User: The target is pyrimidine dimer DNA glycosylase.

Target sequence: MRLWHEELLTRLPRQQLLGQHRECCALRGNGWGRKHATVNYVFSHSPYKLYLYHMKVMKEMKRRGYRNNPLWEDPYYRGNSCPAHDDESLGDKNEDEGYPEHDLRYLQECLENLHQKGIII

Starting nanobody, numbered sequentially: EVQLVESGGGVVQPGGSLRLSCAASGFLFDDHMSYWYRQAAGIERELIASISSDDDLYYVDSVKGRFTISRDNSENTMYLQMNSLRAEDTGLYYCATLLKIGGPPAKVWGQGTLVTVSS

The predicted pose of the binder on its target:
């Protein structure tokens, strides 16, 4: 489980893009705060910042003609099995877009990981 | 000033139909995700239908095939067509919109309109 560097989202193959959508859904729901080495930094930021990242994923999905449950475009929504956020639990909505962890080094790490899977973008 | 006003609730027999309206002022529906919720006595408010800014639709299973959400942007009004009504559809129906006016999204609610389905 990982968030691909935000600059790669428009270049991911179909399988990785759809996988990223599913992982964002899981993290926004009952997966929030469940420690995992590759995504622990996500929990150091607000759920709203994850929503903004997920919106970038869903924007690319729409561009390619893929459909999703439109409720995920709602920052308060956490899936049908998880109580929705309120303003307090959603966090600071004035937070800057983007993860500072998604830097040039992380981009290179993501490209190497994709390359090990036979994906060259 | 942003406001949502529901109308069209009433008393109806099982199997009957109602059409709810949600008129918006202070913003235009066409750029926003909007919702219908309902609340039965003693139960938390539940989402029943939504329409995205791209006209993507969502319905909970209990209303699929019976209820239709729609939007008329020229009248700045959202609708819920409710057919084949059942006693369990009785409740207070709310519209809501996720507003994005130059800032972070925020949800705005109407006051609700009562639907009673009784034999």
């Amino acid at each position: 489980m990982r968030l691909w560097h935000e600059e790669l989202l428009t270049r991911l193959p179909r399988q990785q893009l759809l996988g990223q959508h599913r992982e964002c859904c899981a993290l926004r729901g009952n997966g929030w705060g469940r420690k995992h080495a590759t995504v622990n930094y996500v929990f150091s930021h607000s759920p709203y910042k994850l929503y903004l990242y997920h919106m970038k994923v869903m924007k690319e999905m729409k561009r390619r003609g893929y459909r999703n449950n439109p409720l995920w475009e709602d920052p308060y929504y956490r899936g049908n099995s998880c109580p929705a956020h309120d303003d307090e639990s959603l966090g600071d909505k004035n937070e800057d877009e983007g993860y500072p962890e998604h830097d040039l080094r992380y981009l290179q790490e993501c490209l190497e990981n994709l390359h090990q899977k036979g994906i060259i973008i | 000033e942003v406001q949502l006003v529901e109308s069209g609730g009433g008393v109806v027999q099982p199997g009957g139909s109602l059409r709810l309206s949600c008129a918006a002022s202070g913003f235009l529906f066409d750029d926003h995700m909007s919702y219908w919720y309902r609340q039965a006595a003693g139960i938390e408010r539940e989402l029943i239908a939504s329409i995205s800014s791209d006209d993507d639709l969502y319905y909970v299973d209990s209303v699929k095939g019976r209820f239709t959400i729609s939007r008329d942007n020229s009248e700045n009004t959202m609708y819920l067509q409710m057919n084949s009504l059942r006693a369990e559809d009785t409740g207070l129906y709310y519209c809501a919109t996720l507003l994005k006016i130059g800032g972070p999204p925020a949800k705005v609610w109407g006051q609700g309109t009562l639907v009673t389905v009784s034999s």

The structures and binding effects here are model predictions, and experiments might show something different.

What does L57I in the binder's CDR2 do?

Reply: Predicted binding is essentially unchanged. Leu57 only grazes the target's Pro70, and isoleucine makes no lasting contact. Binder Tyr35 also stops packing against target Leu71, at no evident cost. The starting sequence remains the working design.

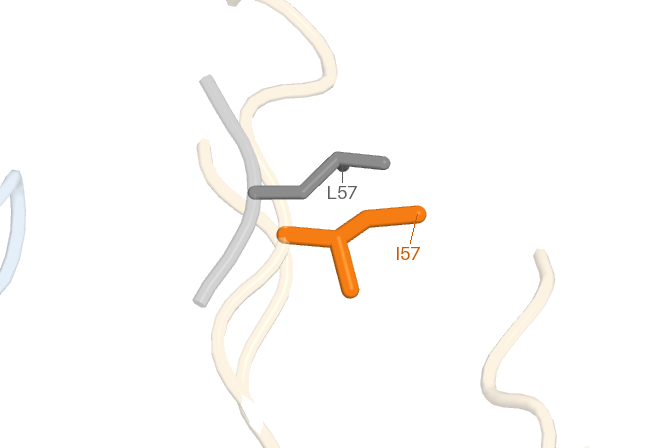
L57I is shown with the old side chain in gray and the new in orange; target residues, blue in other close-ups, are too distant to draw. The close-ups each come from a single predicted structure, whose polar contacts are dashed; only those that persist from model to model count as bonds in the text.

User: What about Y35K in CDR1?

Reply: Computed binding goes down sharply. Tyr35 rests against the target's Leu71 and hydrogen-bonds to its Asp74, whereas the mutant has no reliable bound structure. Lysine could in principle pair with aspartate, but its flexible, charged chain probably cannot replace a ring that covers leucine while positioning a hydroxyl. Tyr35 stays.

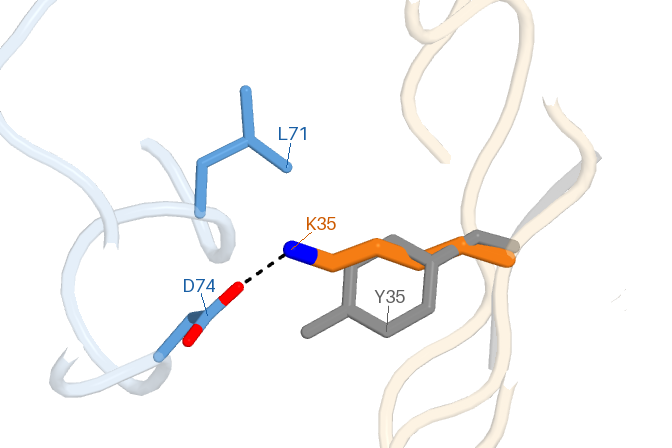
Y35K is shown with target Leu71 and Asp74.

User: And L98F in CDR3?

Reply: This mutant is far less likely to bind, by the model. Leu98 fits against target Asp74, Pro75 and Tyr76, and with phenylalanine the binder cannot be placed with confidence. Both side chains are hydrophobic, so the larger, rigid ring may simply be a poor fit. Leucine is retained.

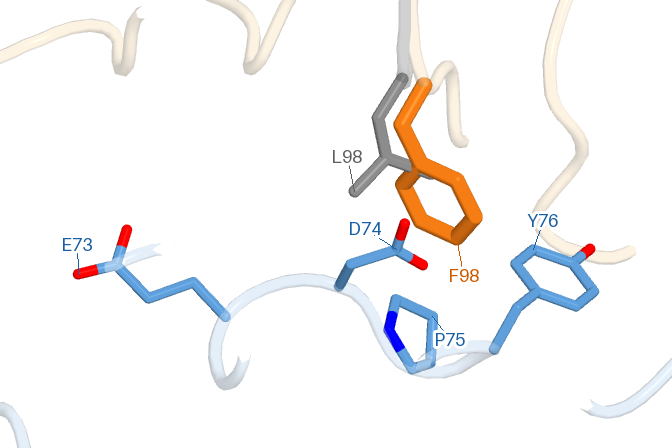
L98F is laid onto the earlier design's pose, beside target Glu73, Asp74, Pro75 and Tyr76.

User: What happens with S52N in CDR2?

Reply: Predicted binding is improved. Ser52 hardly reaches target Pro70, while asparagine packs against it and hydrogen-bonds to target Glu73. The longer reach and amide donor plausibly explain the gain. Elsewhere, binder Asp54 settles against target Lys62, although binder Asp56 approaches the like-charged Glu73, and binder Tyr35 and Leu98 lose packing with target Leu71 and Tyr76, respectively. S52N joins the working design.

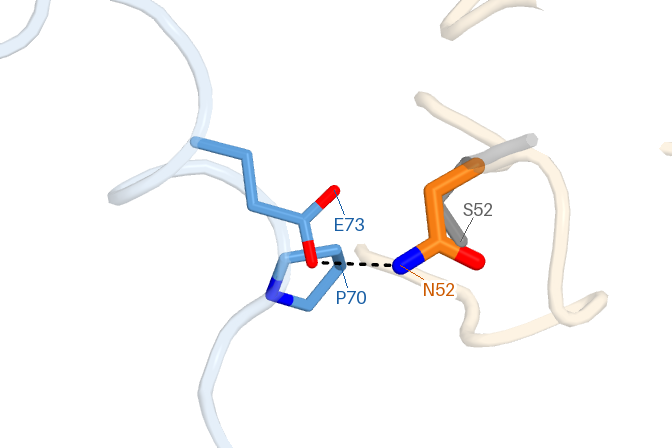
S52N is shown with target Pro70 and Glu73.

User: On that background, what does L57F do?

Reply: Computed binding stays about level. Phenylalanine, like leucine, only brushes target Pro70. Together with the isoleucine result, this suggests that the position is too peripheral for a different hydrophobic shape to matter. Leu57 stays.

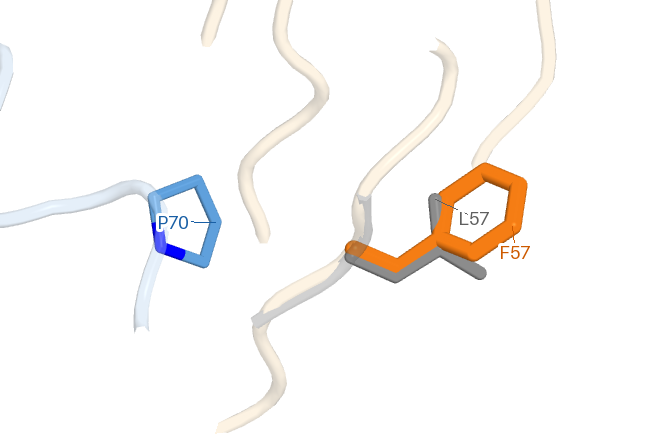
L57F is shown with target Pro70.

User: How does D56V, next door in CDR2, fare?

Reply: It is predicted to make little difference to binding. Asp56 lies against target Pro70 and forms a salt bridge with target Arg67, but also sits near the target's negative Glu73. Valine keeps only the proline contact, and binder Asp54 eases away from its packing with target Lys62 and from Glu73. Lost attraction and relieved repulsion may roughly cancel. Asp56 is kept.

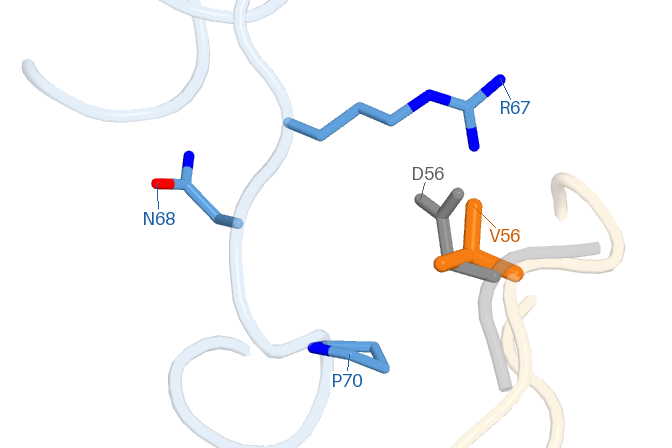
D56V is shown with target Arg67, Asn68 and Pro70.

User: What about D54I in the same loop?

Reply: Predicted binding is reduced. Asp54 packs against target Lys62 and forms a salt bridge with it, while isoleucine scarcely touches that lysine. The charge pair appears to be worth more than any relief from removing an acid near target Glu73, so Asp54 remains.

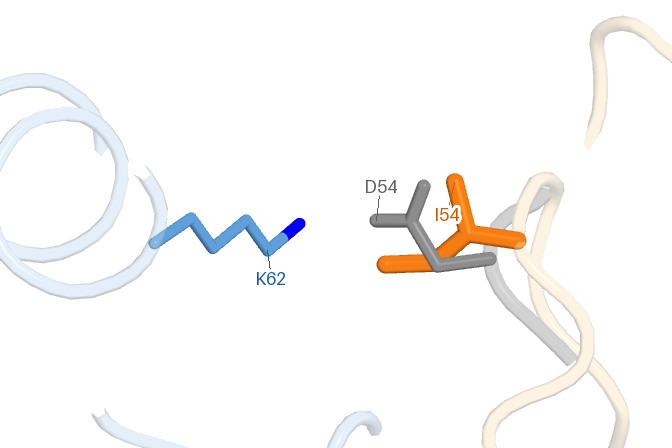
D54I is shown with target Lys62.

User: What does L98N do in CDR3?

Reply: It is predicted to impair binding severely. In the working design, Leu98 leans on target Pro75, and with asparagine no dependable complex emerges. Asparagine is close to leucine in size, but its polar amide probably suits the proline surface poorly. Given the phenylalanine result, both shape and nonpolar character seem to count. Leu98 stays.

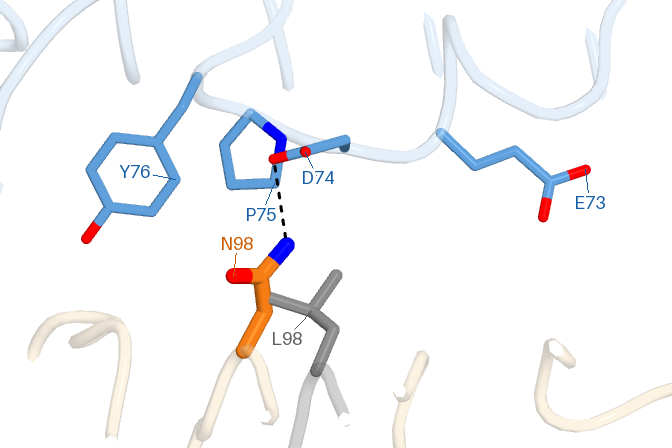
L98N is shown with target Glu73, Asp74, Pro75 and Tyr76.

User: And K107R, further along CDR3?

Reply: The mutant is about as likely to bind, by the model. Arginine preserves lysine's salt bridge to target Asp74, as expected of another long, positive side chain. Binder Leu98 gains packing against Asp74, and binder Asp54 loses packing against target Lys62. The substitution is not carried forward.

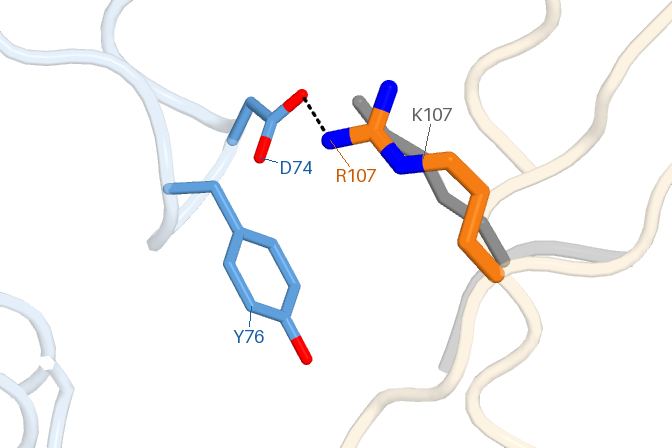
K107R is shown with target Asp74 and Tyr76.

User: What is the effect of P104E in CDR3?

Reply: Predicted binding holds steady. Pro104 rests against target Lys93. Glutamate keeps that contact and adds packing and a hydrogen bond with target Asn94. These additions bring no clear benefit, perhaps because they replace similarly favorable interactions with water. Pro104 is retained.

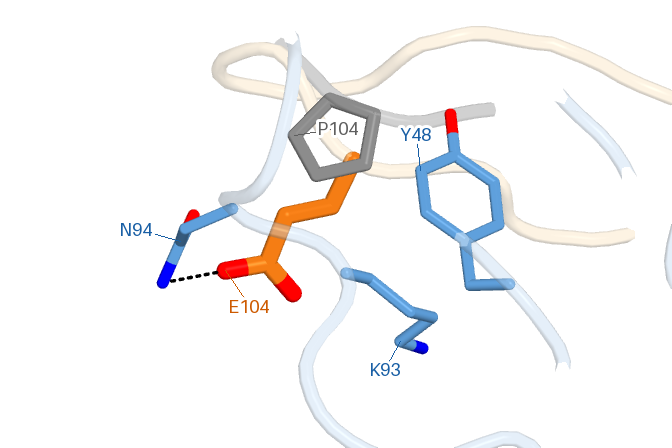
P104E is shown with target Tyr48, Lys93 and Asn94.

User: How about K107Y?

Reply: Computed binding goes up. Tyrosine trades the salt bridge with target Asp74 for a hydrogen bond and packs against target Tyr76. Binder Leu98 also gains contact with Asp74, but it does so in the neutral arginine mutant too. The likelier explanation is an aromatic ring that adds packing while still giving the aspartate a partner. The working design now carries S52N and K107Y.

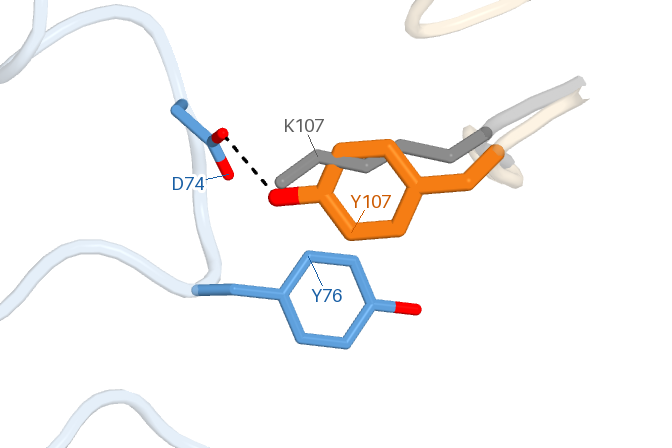
K107Y is shown with target Asp74 and Tyr76.

User: With Tyr107 in the binder, what does P104E do?

Reply: Again, predicted binding is about the same. Where proline only packs against target Lys93, glutamate now adds a salt bridge to it and a hydrogen bond to target Asn94. Binder Tyr107 gains packing with target Asp74, and the backbone hydrogen bond of binder Pro105 moves from Lys93 to target Tyr76. Binder Lys100, however, loses its hydrogen bond to target Tyr51. This looks like an even exchange, and Pro104 stays.

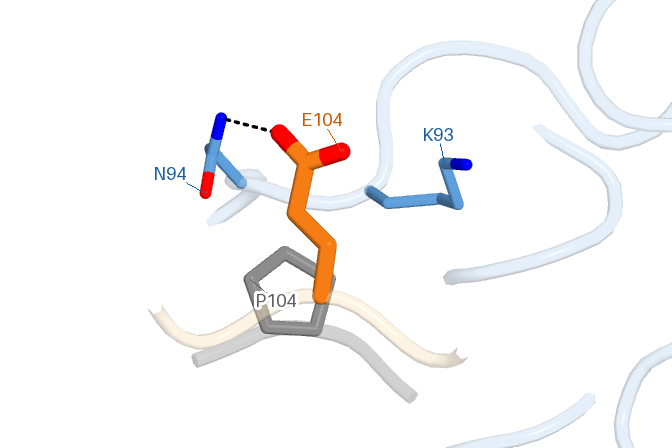
P104E is shown with target Lys93 and Asn94.

User: What does M33L do in CDR1?

Reply: It makes the nanobody more likely to bind, by the model. Met33 lies against target Pro70 and Leu71. Leucine keeps Pro70 and exchanges Leu71 for the target's Glu73 and Asp74. Binder Asp54 also gains a backbone hydrogen bond to target Arg67, and binder Tyr107 packs against Asp74. The shorter, branched side chain may let the surrounding loops seat more snugly. M33L enters the working design.

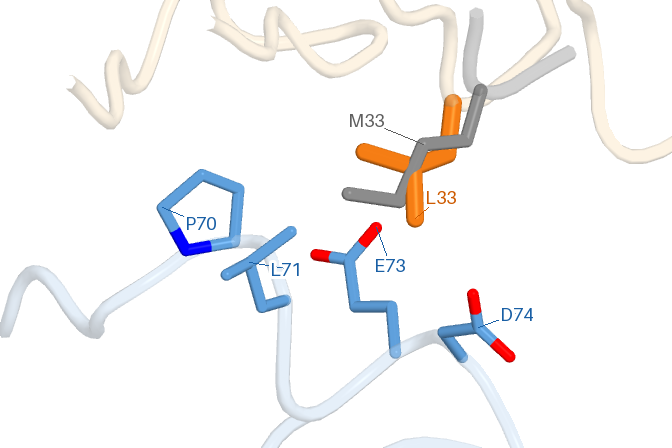
M33L is shown with target Pro70, Leu71, Glu73 and Asp74.

User: What about P104G?

Reply: Computed binding hardly moves. Proline's packing against target Lys93 gives way to glancing contact with Lys93 and neighboring Asn94. Since neither glutamate nor glycine changes the outcome, this side chain probably contributes little. The working design keeps proline.

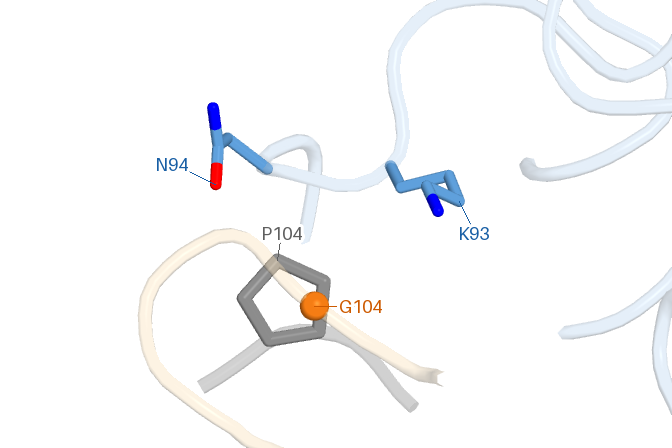
P104G is shown with target Lys93 and Asn94.

User: And D56E in CDR2?

Reply: No real change in binding is predicted. Glutamate packs against target Arg67, Asn68 and Pro70 and hydrogen-bonds to the Asn68 backbone, while binder Asp55 gains a backbone hydrogen bond to Arg67. But aspartate's salt bridge to Arg67 is gone and the charge remains near target Glu73, so gains and losses may balance. Asp56 stays.

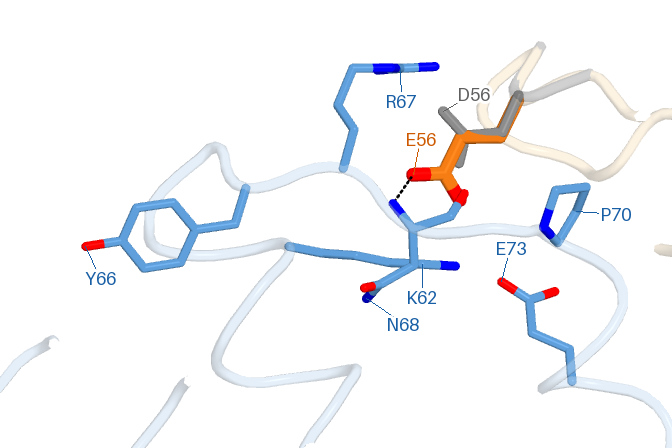
D56E is shown with target residues including Arg67, Asn68, Pro70 and Glu73.

User: What happens with S53A, also in CDR2?

Reply: Predicted binding is effectively unchanged. Neither serine nor alanine makes a persistent contact with the target, so the hydroxyl seems to matter little to the interface. Ser53 is left in place.

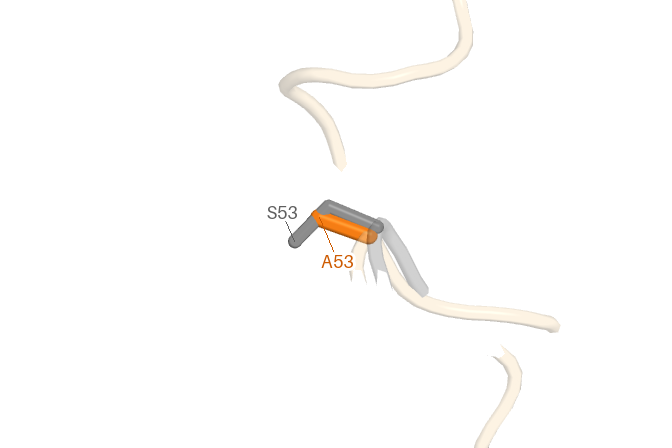
S53A is shown with no target residue near enough to draw.

User: How does D54R fare?

Reply: Computed binding goes down steeply. Asp54 has packing and a salt bridge with target Lys62, plus a backbone hydrogen bond to target Arg67, while the mutant yields no trustworthy bound arrangement. Arginine presumably both removes the attraction and brings positive charge up to these basic residues, which would explain why it does more harm than uncharged isoleucine. Asp54 is kept.

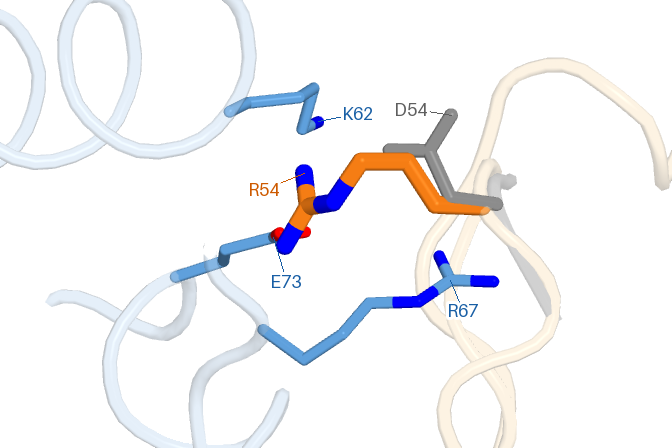
D54R is laid onto the earlier design's pose, beside target Lys62, Arg67 and Glu73.

User: Which design is best overall?

Reply: The working design with M33L, S52N and K107Y. Its predicted binding is far better than that of the starting nanobody, and its interface is modelled with confidence.

Its sequence: EVQLVESGGGVVQPGGSLRLSCAASGFLFDDHLSYWYRQAAGIERELIASINSDDDLYYVDSVKGRFTISRDNSENTMYLQMNSLRAEDTGLYYCATLLKIGGPPAYVWGQGTLVTVSS

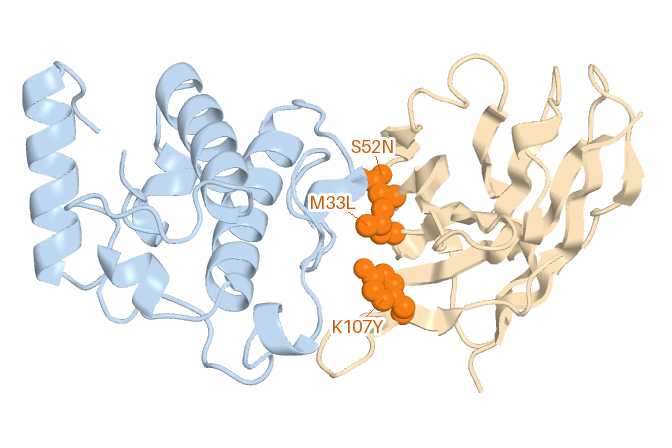
The final complex is shown with the target in pale blue, the binder in pale orange, and the side chains from M33L, S52N and K107Y as orange spheres.

User: What does this target want from a binder?

Reply: The predictions favor close packing along the target's Pro70 to Tyr76 stretch, with neutral hydrogen-bond donors facing its acids. On the binder, that means asparagine at 52 for target Glu73, and tyrosines at 35 and 107 that bond to target Asp74 while covering Leu71 and Tyr76. Leucine is the preferred nonpolar shape among those tried at 33 and 98, and position 54 favors an acid to pair with target Lys62. Binder Leu47, Tyr58, Lys100 and Pro105 also make modelled contacts, though no mutant tests their importance.

Binder positions 53, 56, 57 and 104 tolerate the substitutions tried, and extra contacts at 56 or 104 do not raise computed binding. The changes to avoid, by the model, are lysine at 35, a bulky ring or polar amide at 98, and loss or especially reversal of the negative charge at 54.